# Fitting a minibinder to a Haladaptatus DUF7344 protein

The surface in question belongs to a DUF7344 domain-containing protein from an unclassified Haladaptatus. It is formed mainly by helices near the two ends of the chain, with their neighboring loops, and it mixes hydrophobic side chains with polar and charged ones.

Target sequence: MSSTNVDNRRLSVETIHELLADRQRRLVLVHLHETDKSTFPLSDLVEVLQVGEDEESKRRARINLLHKHLPKLADYDIVEYDRQDEAVRYRGDTQLETLFEISTFYE

Starting binder, 81 residues: MSKEEILAEIEEVMDLIRKRPGEPDVMVDFGFGFAMRLAAEAGSPAAEERIREIREARGGDQETMERILAFLEDLERELRA

This is the structural model for those sequences.
Amino acid sequence: MSSTNVDNRRLSVETIHELLADRQRRLVLVHLHETDKSTFPLSDLVEVLQVGEDEESKRRARINLLHKHLPKLADYDIVEYDRQDEAVRYRGDTQLETLFEISTFYE
Amino acid sequence: MSKEEILAEIEEVMDLIRKRPGEPDVMVDFGFGFAMRLAAEAGSPAAEERIREIREARGGDQETMERILAFLEDLERELRA
Repeated sequence: MSSTNVDNRRLSVETIHELLADRQRRLVLVHLHETDKSTFPLSDLVEVLQVGEDEESKRRARINLLHKHLPKLADYDIVEYDRQDEAVRYRGDTQLETLFEISTFYE
Repeated sequence: MSKEEILAEIEEVMDLIRKRPGEPDVMVDFGFGFAMRLAAEAGSPAAEERIREIREARGGDQETMERILAFLEDLERELRA
């Protein structure tokens, strides 16, 4: 409980850079920010990664989401992953949302 | 944010730009995002205008990163004065 801090709104500069430096993670974050929803099926996020139409590419992308990207985002309370429903809940982060609104970063 | 926190974050951003250049376009966008937020937190409308002008100017990514660094150095100096 105490390791999951919903009031942790000030991520370090280095952490934010780390979160945004990975292309797949960046695409997910931009999609979560731009879409007017709070809950996303995991399959939707796989499509966002634009990894190709073949099933092997999609399977590898799903593995990267489940074992790399979503755990890292969850560690900072940006998302919650529901394993039973295979769905991602977007909690957001004030610094990231401000960054996306001001920057041409995701163009 | 307190003045001390703003100064510390300015130094973190400058260090990151200098030490861990990612893809140039990503680093430029990252630098603008933080520079704009830091100018706003510092409560300096003049600084906000200056960084917006740098963002709207057109130039290469390397030149733009140097302008962002110079801007952050100036903002730091202003806050310490």

A script chose replacements in the binder, and each variant was compared with the parent, the best design up to that point. All structures and binding effects here were computed, and none has been tested experimentally.

## Helix 2 and the groups around it

The first variant combined Gly33Ala and Arg37Gln in helix 2. The starting binder could not be placed reliably on the target, so neither old residue had known contacts. Predicted binding went up, and this variant became the parent. Ala33 rested on the target's Leu99, and Gln37 on its Leu99 and Ile102. Alanine may have steadied the helix, and glutamine removed a charge beside hydrophobic residues, but their contributions could not be separated.

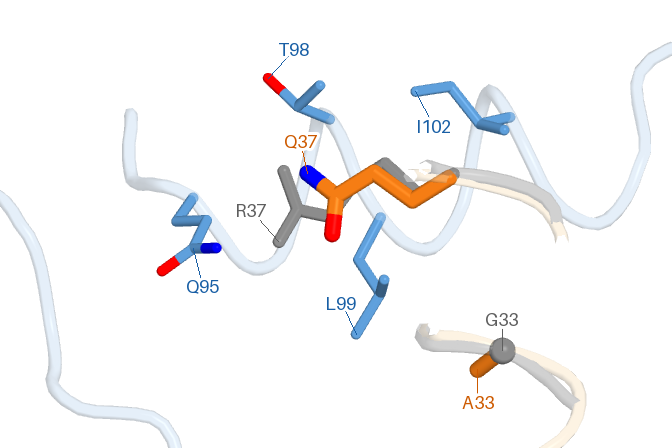
Gly33Ala and Arg37Gln near target Leu99 and Ile102, with the old binder laid onto the new pose (old side chains gray, new ones orange, target residues blue). The close-ups each come from a single predicted structure, whose polar contacts are dashed; only those that persist from model to model count as bonds in the text.

Next came Glu9Ser with Gln37Glu. Glu9, in helix 1, formed a salt bridge with target Arg10 and touched target Val13, while Gln37 lay against target Leu99 and Ile102. The binder bearing both was predicted to stick far worse than the parent, and had no dependable docking position. Losing the salt bridge, putting a charge beside hydrophobic residues, or both could have been responsible.

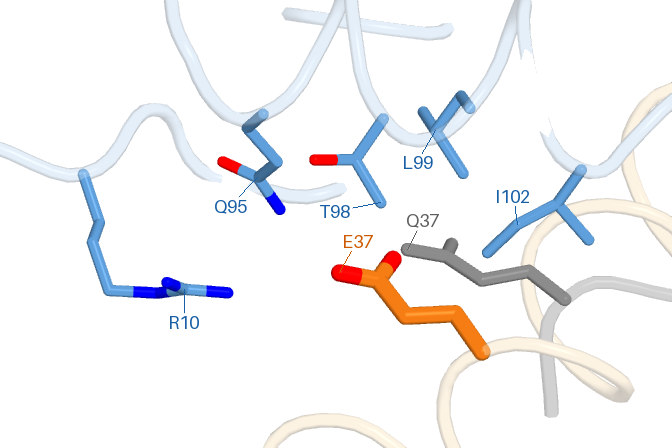
Gln37Glu, with target Gln95, Leu99 and Ile102.

Gly22Ala altered the loop between helices 1 and 2, where glycine only grazed target His17. Grafting it onto the parent loosened the modeled grip. Alanine grazed the same histidine, so the contacts offered no explanation, though the loop may favor a backbone shape that comes more easily to glycine.

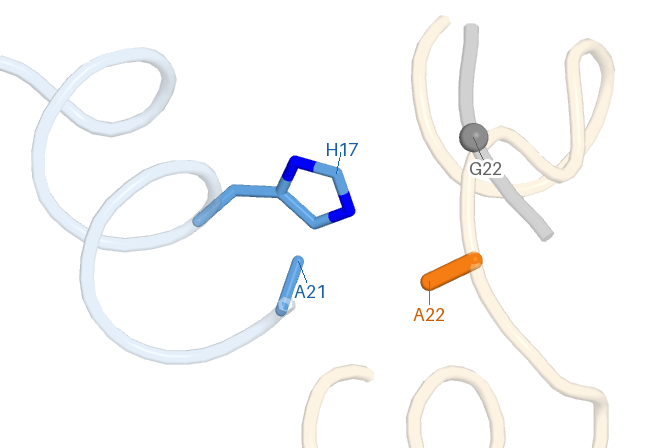
Gly22Ala near target His17 and Ala21.

Phe34Ala removed a helix 2 ring that nestled against the target's Val13, Ile16 and Leu99. Predicted binding fell steeply, and the model no longer settled on a complex. That ring had linked both ends of the target's chain, a span that a methyl group probably could not cover.

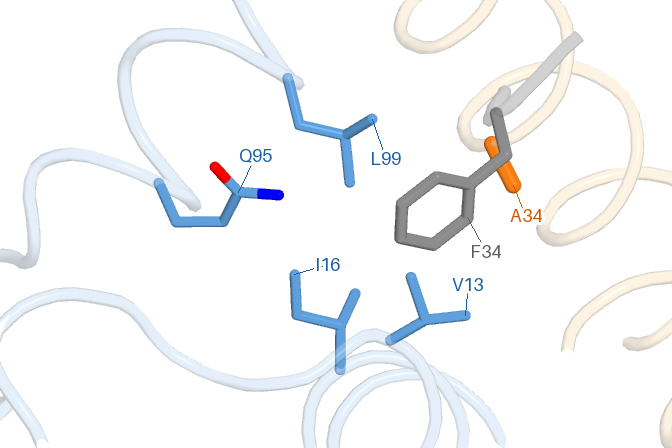
Phe34Ala, with target Val13, Ile16 and Leu99.

## Helix 1 and the hydrophobic patch

Leu16Ser replaced a helix 1 leucine that leaned on target Val13 and His17. This binder was expected to hold less well than the parent. Serine only just reached those residues, and the binder's Met1 lost contact with target Arg10. A short polar side chain likely left uncovered the surface that leucine had buried.

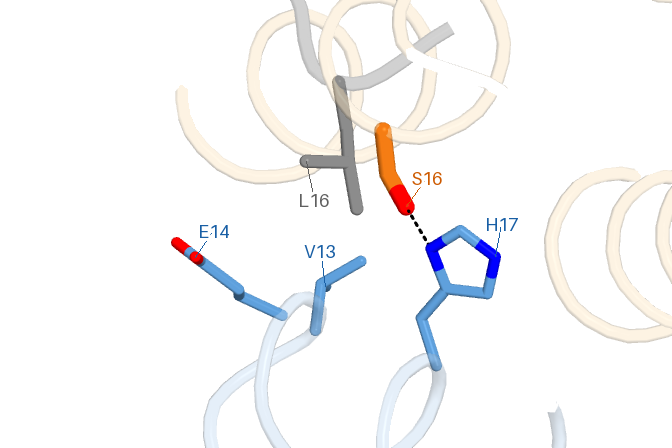
Leu16Ser beside target Val13 and His17.

Val13Leu enlarged the binder's own Val13, a helix 1 residue that happened to face the target's Val13. The computed grip was about the same, and the parent was kept. Leucine preserved the contact, and the binder's Phe30 gained one with target Leu20. There seemed to be room for an extra carbon, but no clear reward for it.

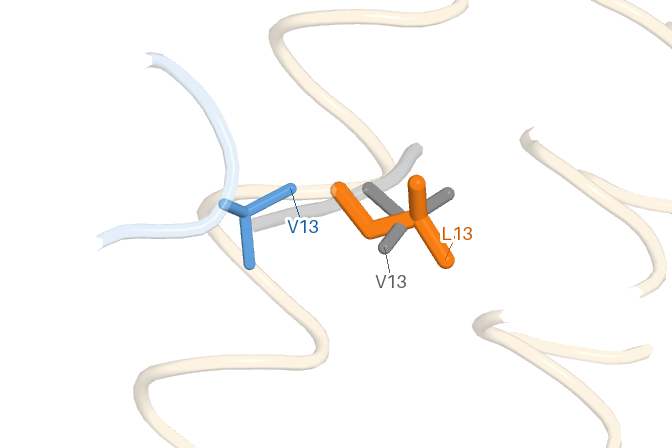
The binder's Val13Leu opposite the target's Val13.

Phe34Val and Glu41Ile were tried together in helix 2. Phe34 sat on target Val13, Ile16 and Leu99, whereas Glu41 had no consistent partner. Predicted binding dropped sharply, leaving the binder's placement uncertain. Given the result with alanine, losing the ring was the likelier cause, although Ile41 may have contributed.

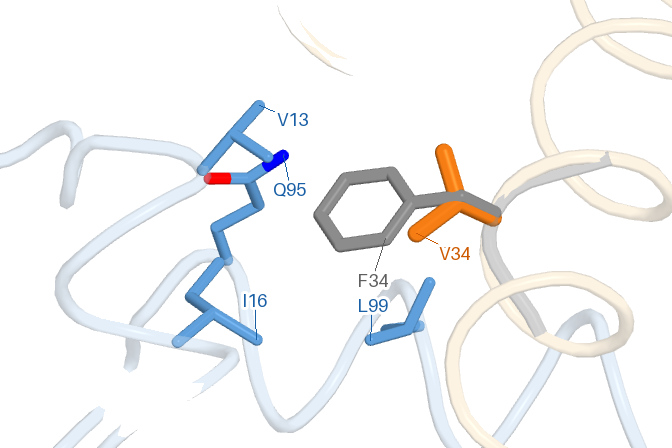
Phe34Val near target Val13, Ile16 and Leu99, with the variant laid onto the earlier design's pose.

Ala33Glu put an acid where alanine met target Leu99. The resulting binder was modeled as sticking far worse than the parent, with no trustworthy pose. Glutamate probably needed more room than this spot offered, and burying its charge against leucine would have been costly.

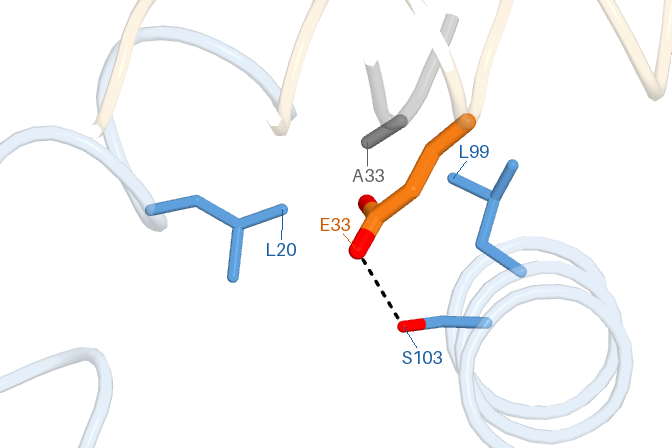
Ala33Glu, with target Leu20, Leu99 and Ser103.

## Helix 3 and the center of the interface

Glu48Met changed a helix 3 residue that made no lasting contact with the target. It left the predicted grip essentially unchanged and was not carried forward. Methionine found no steady partner either, suggesting that this position lay outside the working interface.

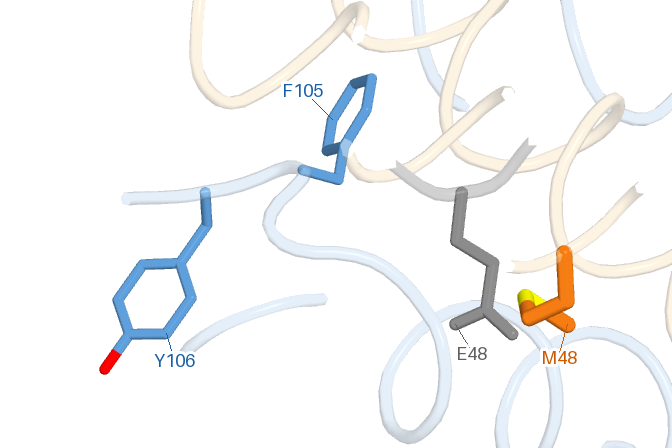
Glu48Met, with target Phe105 and Tyr106.

Val13Trp and Ala33Trp introduced two large rings, where the binder's valine had touched target Val13 and its alanine target Leu99. Computed binding went down heavily, and no convincing complex emerged. Either tryptophan might have propped the two surfaces apart, and the pairing left open which mattered more.

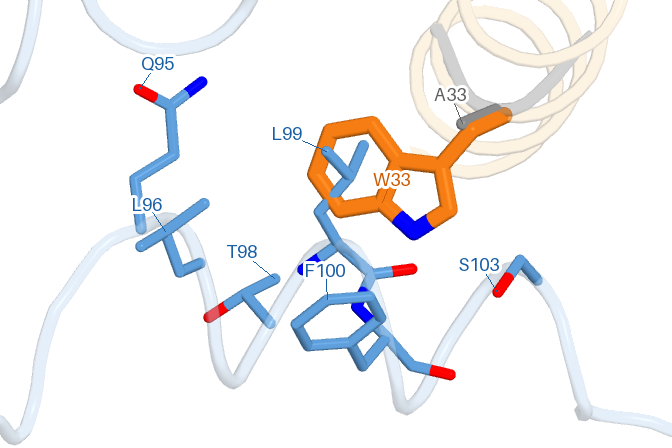
Ala33Trp near target Leu99 and Ser103, with the variant laid onto the earlier design's pose.

Phe34Tyr added a hydroxyl to the ring lying on target Val13, Ile16 and Leu99. This binder was predicted to stick far better than the parent and took its place. Tyrosine kept all three contacts, while others shifted around it. The binder's Gln37 left target Leu99 and Ile102 to hydrogen-bond with target Gln95, Glu41 formed a salt bridge with target Arg10, and Val26 reached target Arg26. The hydroxyl had no identified bond of its own, so it may have helped by seating the binder a little differently while the ring still covered the patch.

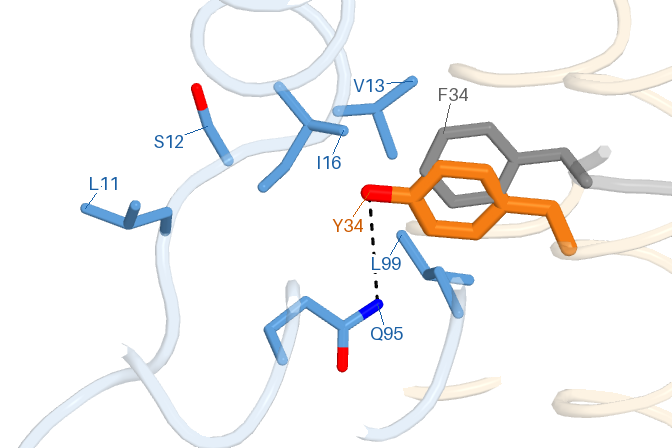
Phe34Tyr among target Val13, Ile16, Gln95 and Leu99.

## The connecting loop and the start of helix 2

Arg20His replaced a loop arginine that had no regular contact with the target. It greatly loosened the modeled grip. Histidine brushed target His17, and the binder's Glu12 gained a hydrogen bond to the backbone of target Val13. However, the binder's Pro21, Val26 and Gln37 lost their respective contacts with target His17, Arg26 and Gln95. Arginine may have been supporting the loop's shape, and with it the wider fit.

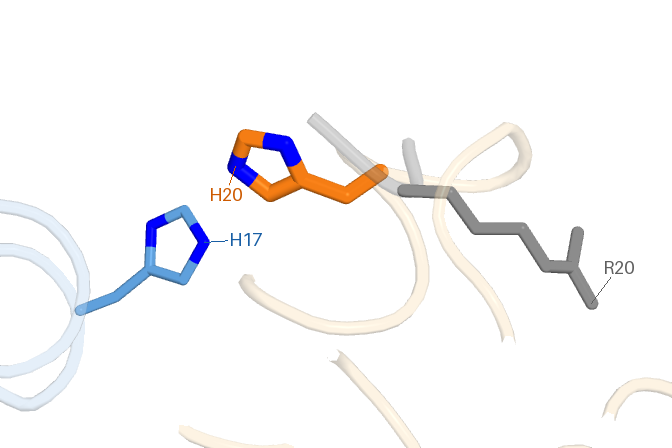
Arg20His beside target His17.

Val26Met lengthened a side chain early in helix 2 that rested against target Arg26. Predicted binding rose, making this the new parent. Methionine retained that contact and also reached target Ala21, while the backbone of the binder's Pro21 gained a hydrogen bond to target His17. The longer, flexible chain probably filled space beyond valine's reach, and methionine generally suits a helix better.

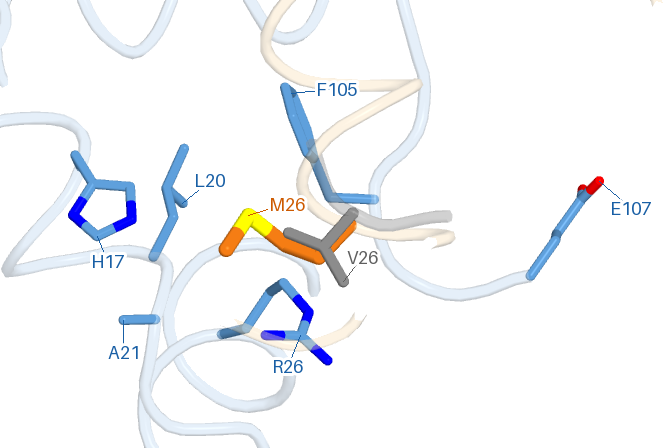
Val26Met, with target His17, Ala21 and Arg26.

Ala8Asp arrived with Asp29Lys. Ala8, in helix 1, had no stable target contact, and Asp29, in helix 2, lay against target Phe105. The double variant was expected to stick far worse than the parent and could not be docked with confidence. Reversing a charge at the interface was one plausible cause, and weakening helix 1 with aspartate was another.

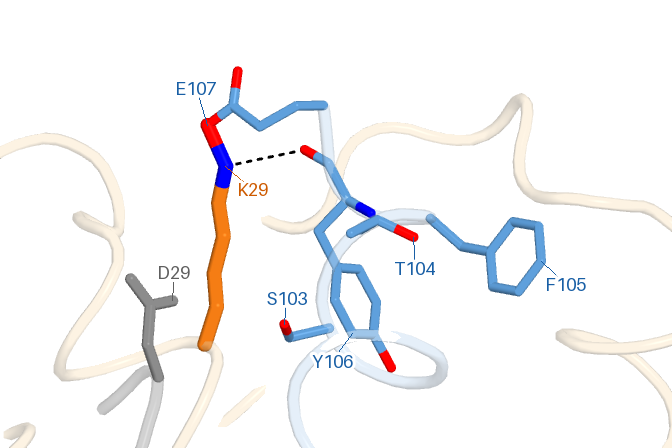
Asp29Lys, with target Phe105 and Glu107.

## The faces of helices 2 and 1

Ala33Lys placed a long, positive side chain where alanine now touched both Leu99 and Phe105 of the target. It severely weakened the computed grip, and the binding position became unclear. Since glutamate had also fared badly, the sign of the charge was unlikely to be the issue. The site appeared too tight and hydrophobic for either.

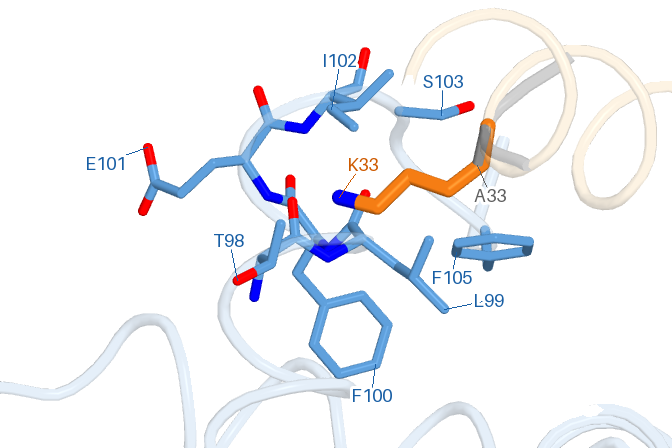
Ala33Lys near target Leu99 and Phe105, with the variant laid onto the earlier design's pose.

Leu16His was paired with Arg55Tyr. Leu16 covered target Val13 and His17, and Arg55, in helix 3, skimmed target Ile102. Predicted binding declined steeply. His16 kept both contacts, added target Glu14 and hydrogen-bonded to target His17, while Tyr55 had no steady partner. Meanwhile, the binder's Glu9 lost its contact with target Val13, and Pro21 lost both its packing and its hydrogen bond with target His17. The new histidine may have displaced more useful interactions, though Tyr55 could share the responsibility.

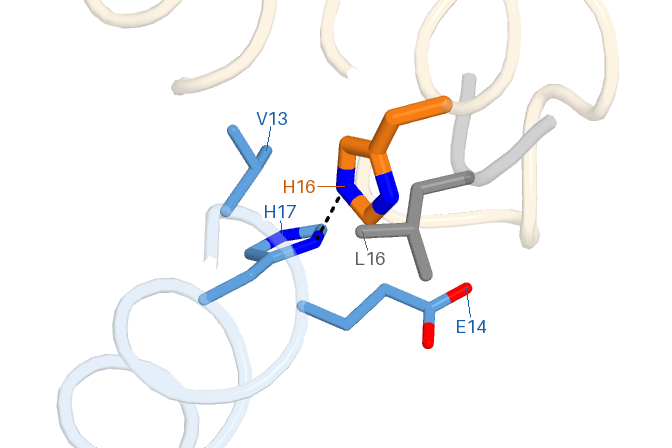
Leu16His beside target Val13, Glu14 and His17.

## What this surface asks of a binder

The best design overall carried Gly33Ala, Arg37Gln, Phe34Tyr and Val26Met. It had a confidently modeled interface and was predicted to bind far better than the starting binder.

Final sequence: MSKEEILAEIEEVMDLIRKRPGEPDMMVDFGFAYAMQLAAEAGSPAAEERIREIREARGGDQETMERILAFLEDLERELRA

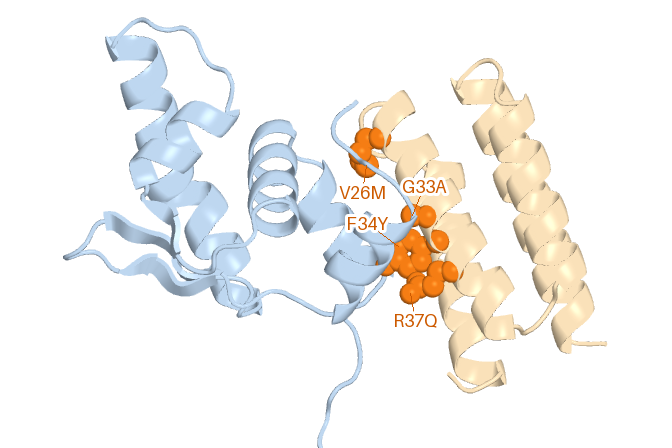
The final complex, with the target pale blue, the binder pale orange and side chains that differ from the start as orange spheres.

The predictions favored a hydrophobic center built on helix 2. Binder position 34 called for an aromatic ring over target Val13, Ile16 and Leu99, with tyrosine preferred, and position 33 for a small alanine against target Leu99 and Phe105. Methionine suited position 26, reaching target Ala21 and Arg26. On helix 1, leucine did best at 16, and either valine or leucine served at 13. The binder's Phe30 and Met36 also covered the patch, though neither was varied.

Polar contacts lined the rim. The binder's Glu9 and Glu41 paired with target Arg10, Glu23 with target Arg26, Gln37 with target Gln95, and the Pro21 backbone with target His17, although their individual worth was not isolated.

The models argued against shrinking binder residue 34, putting long, charged side chains at 33, or making 16 small and polar. They also favored leaving Arg20 and Gly22 in the binder's loop, where replacements lowered predicted binding even though the original residues had little or no contact with the target.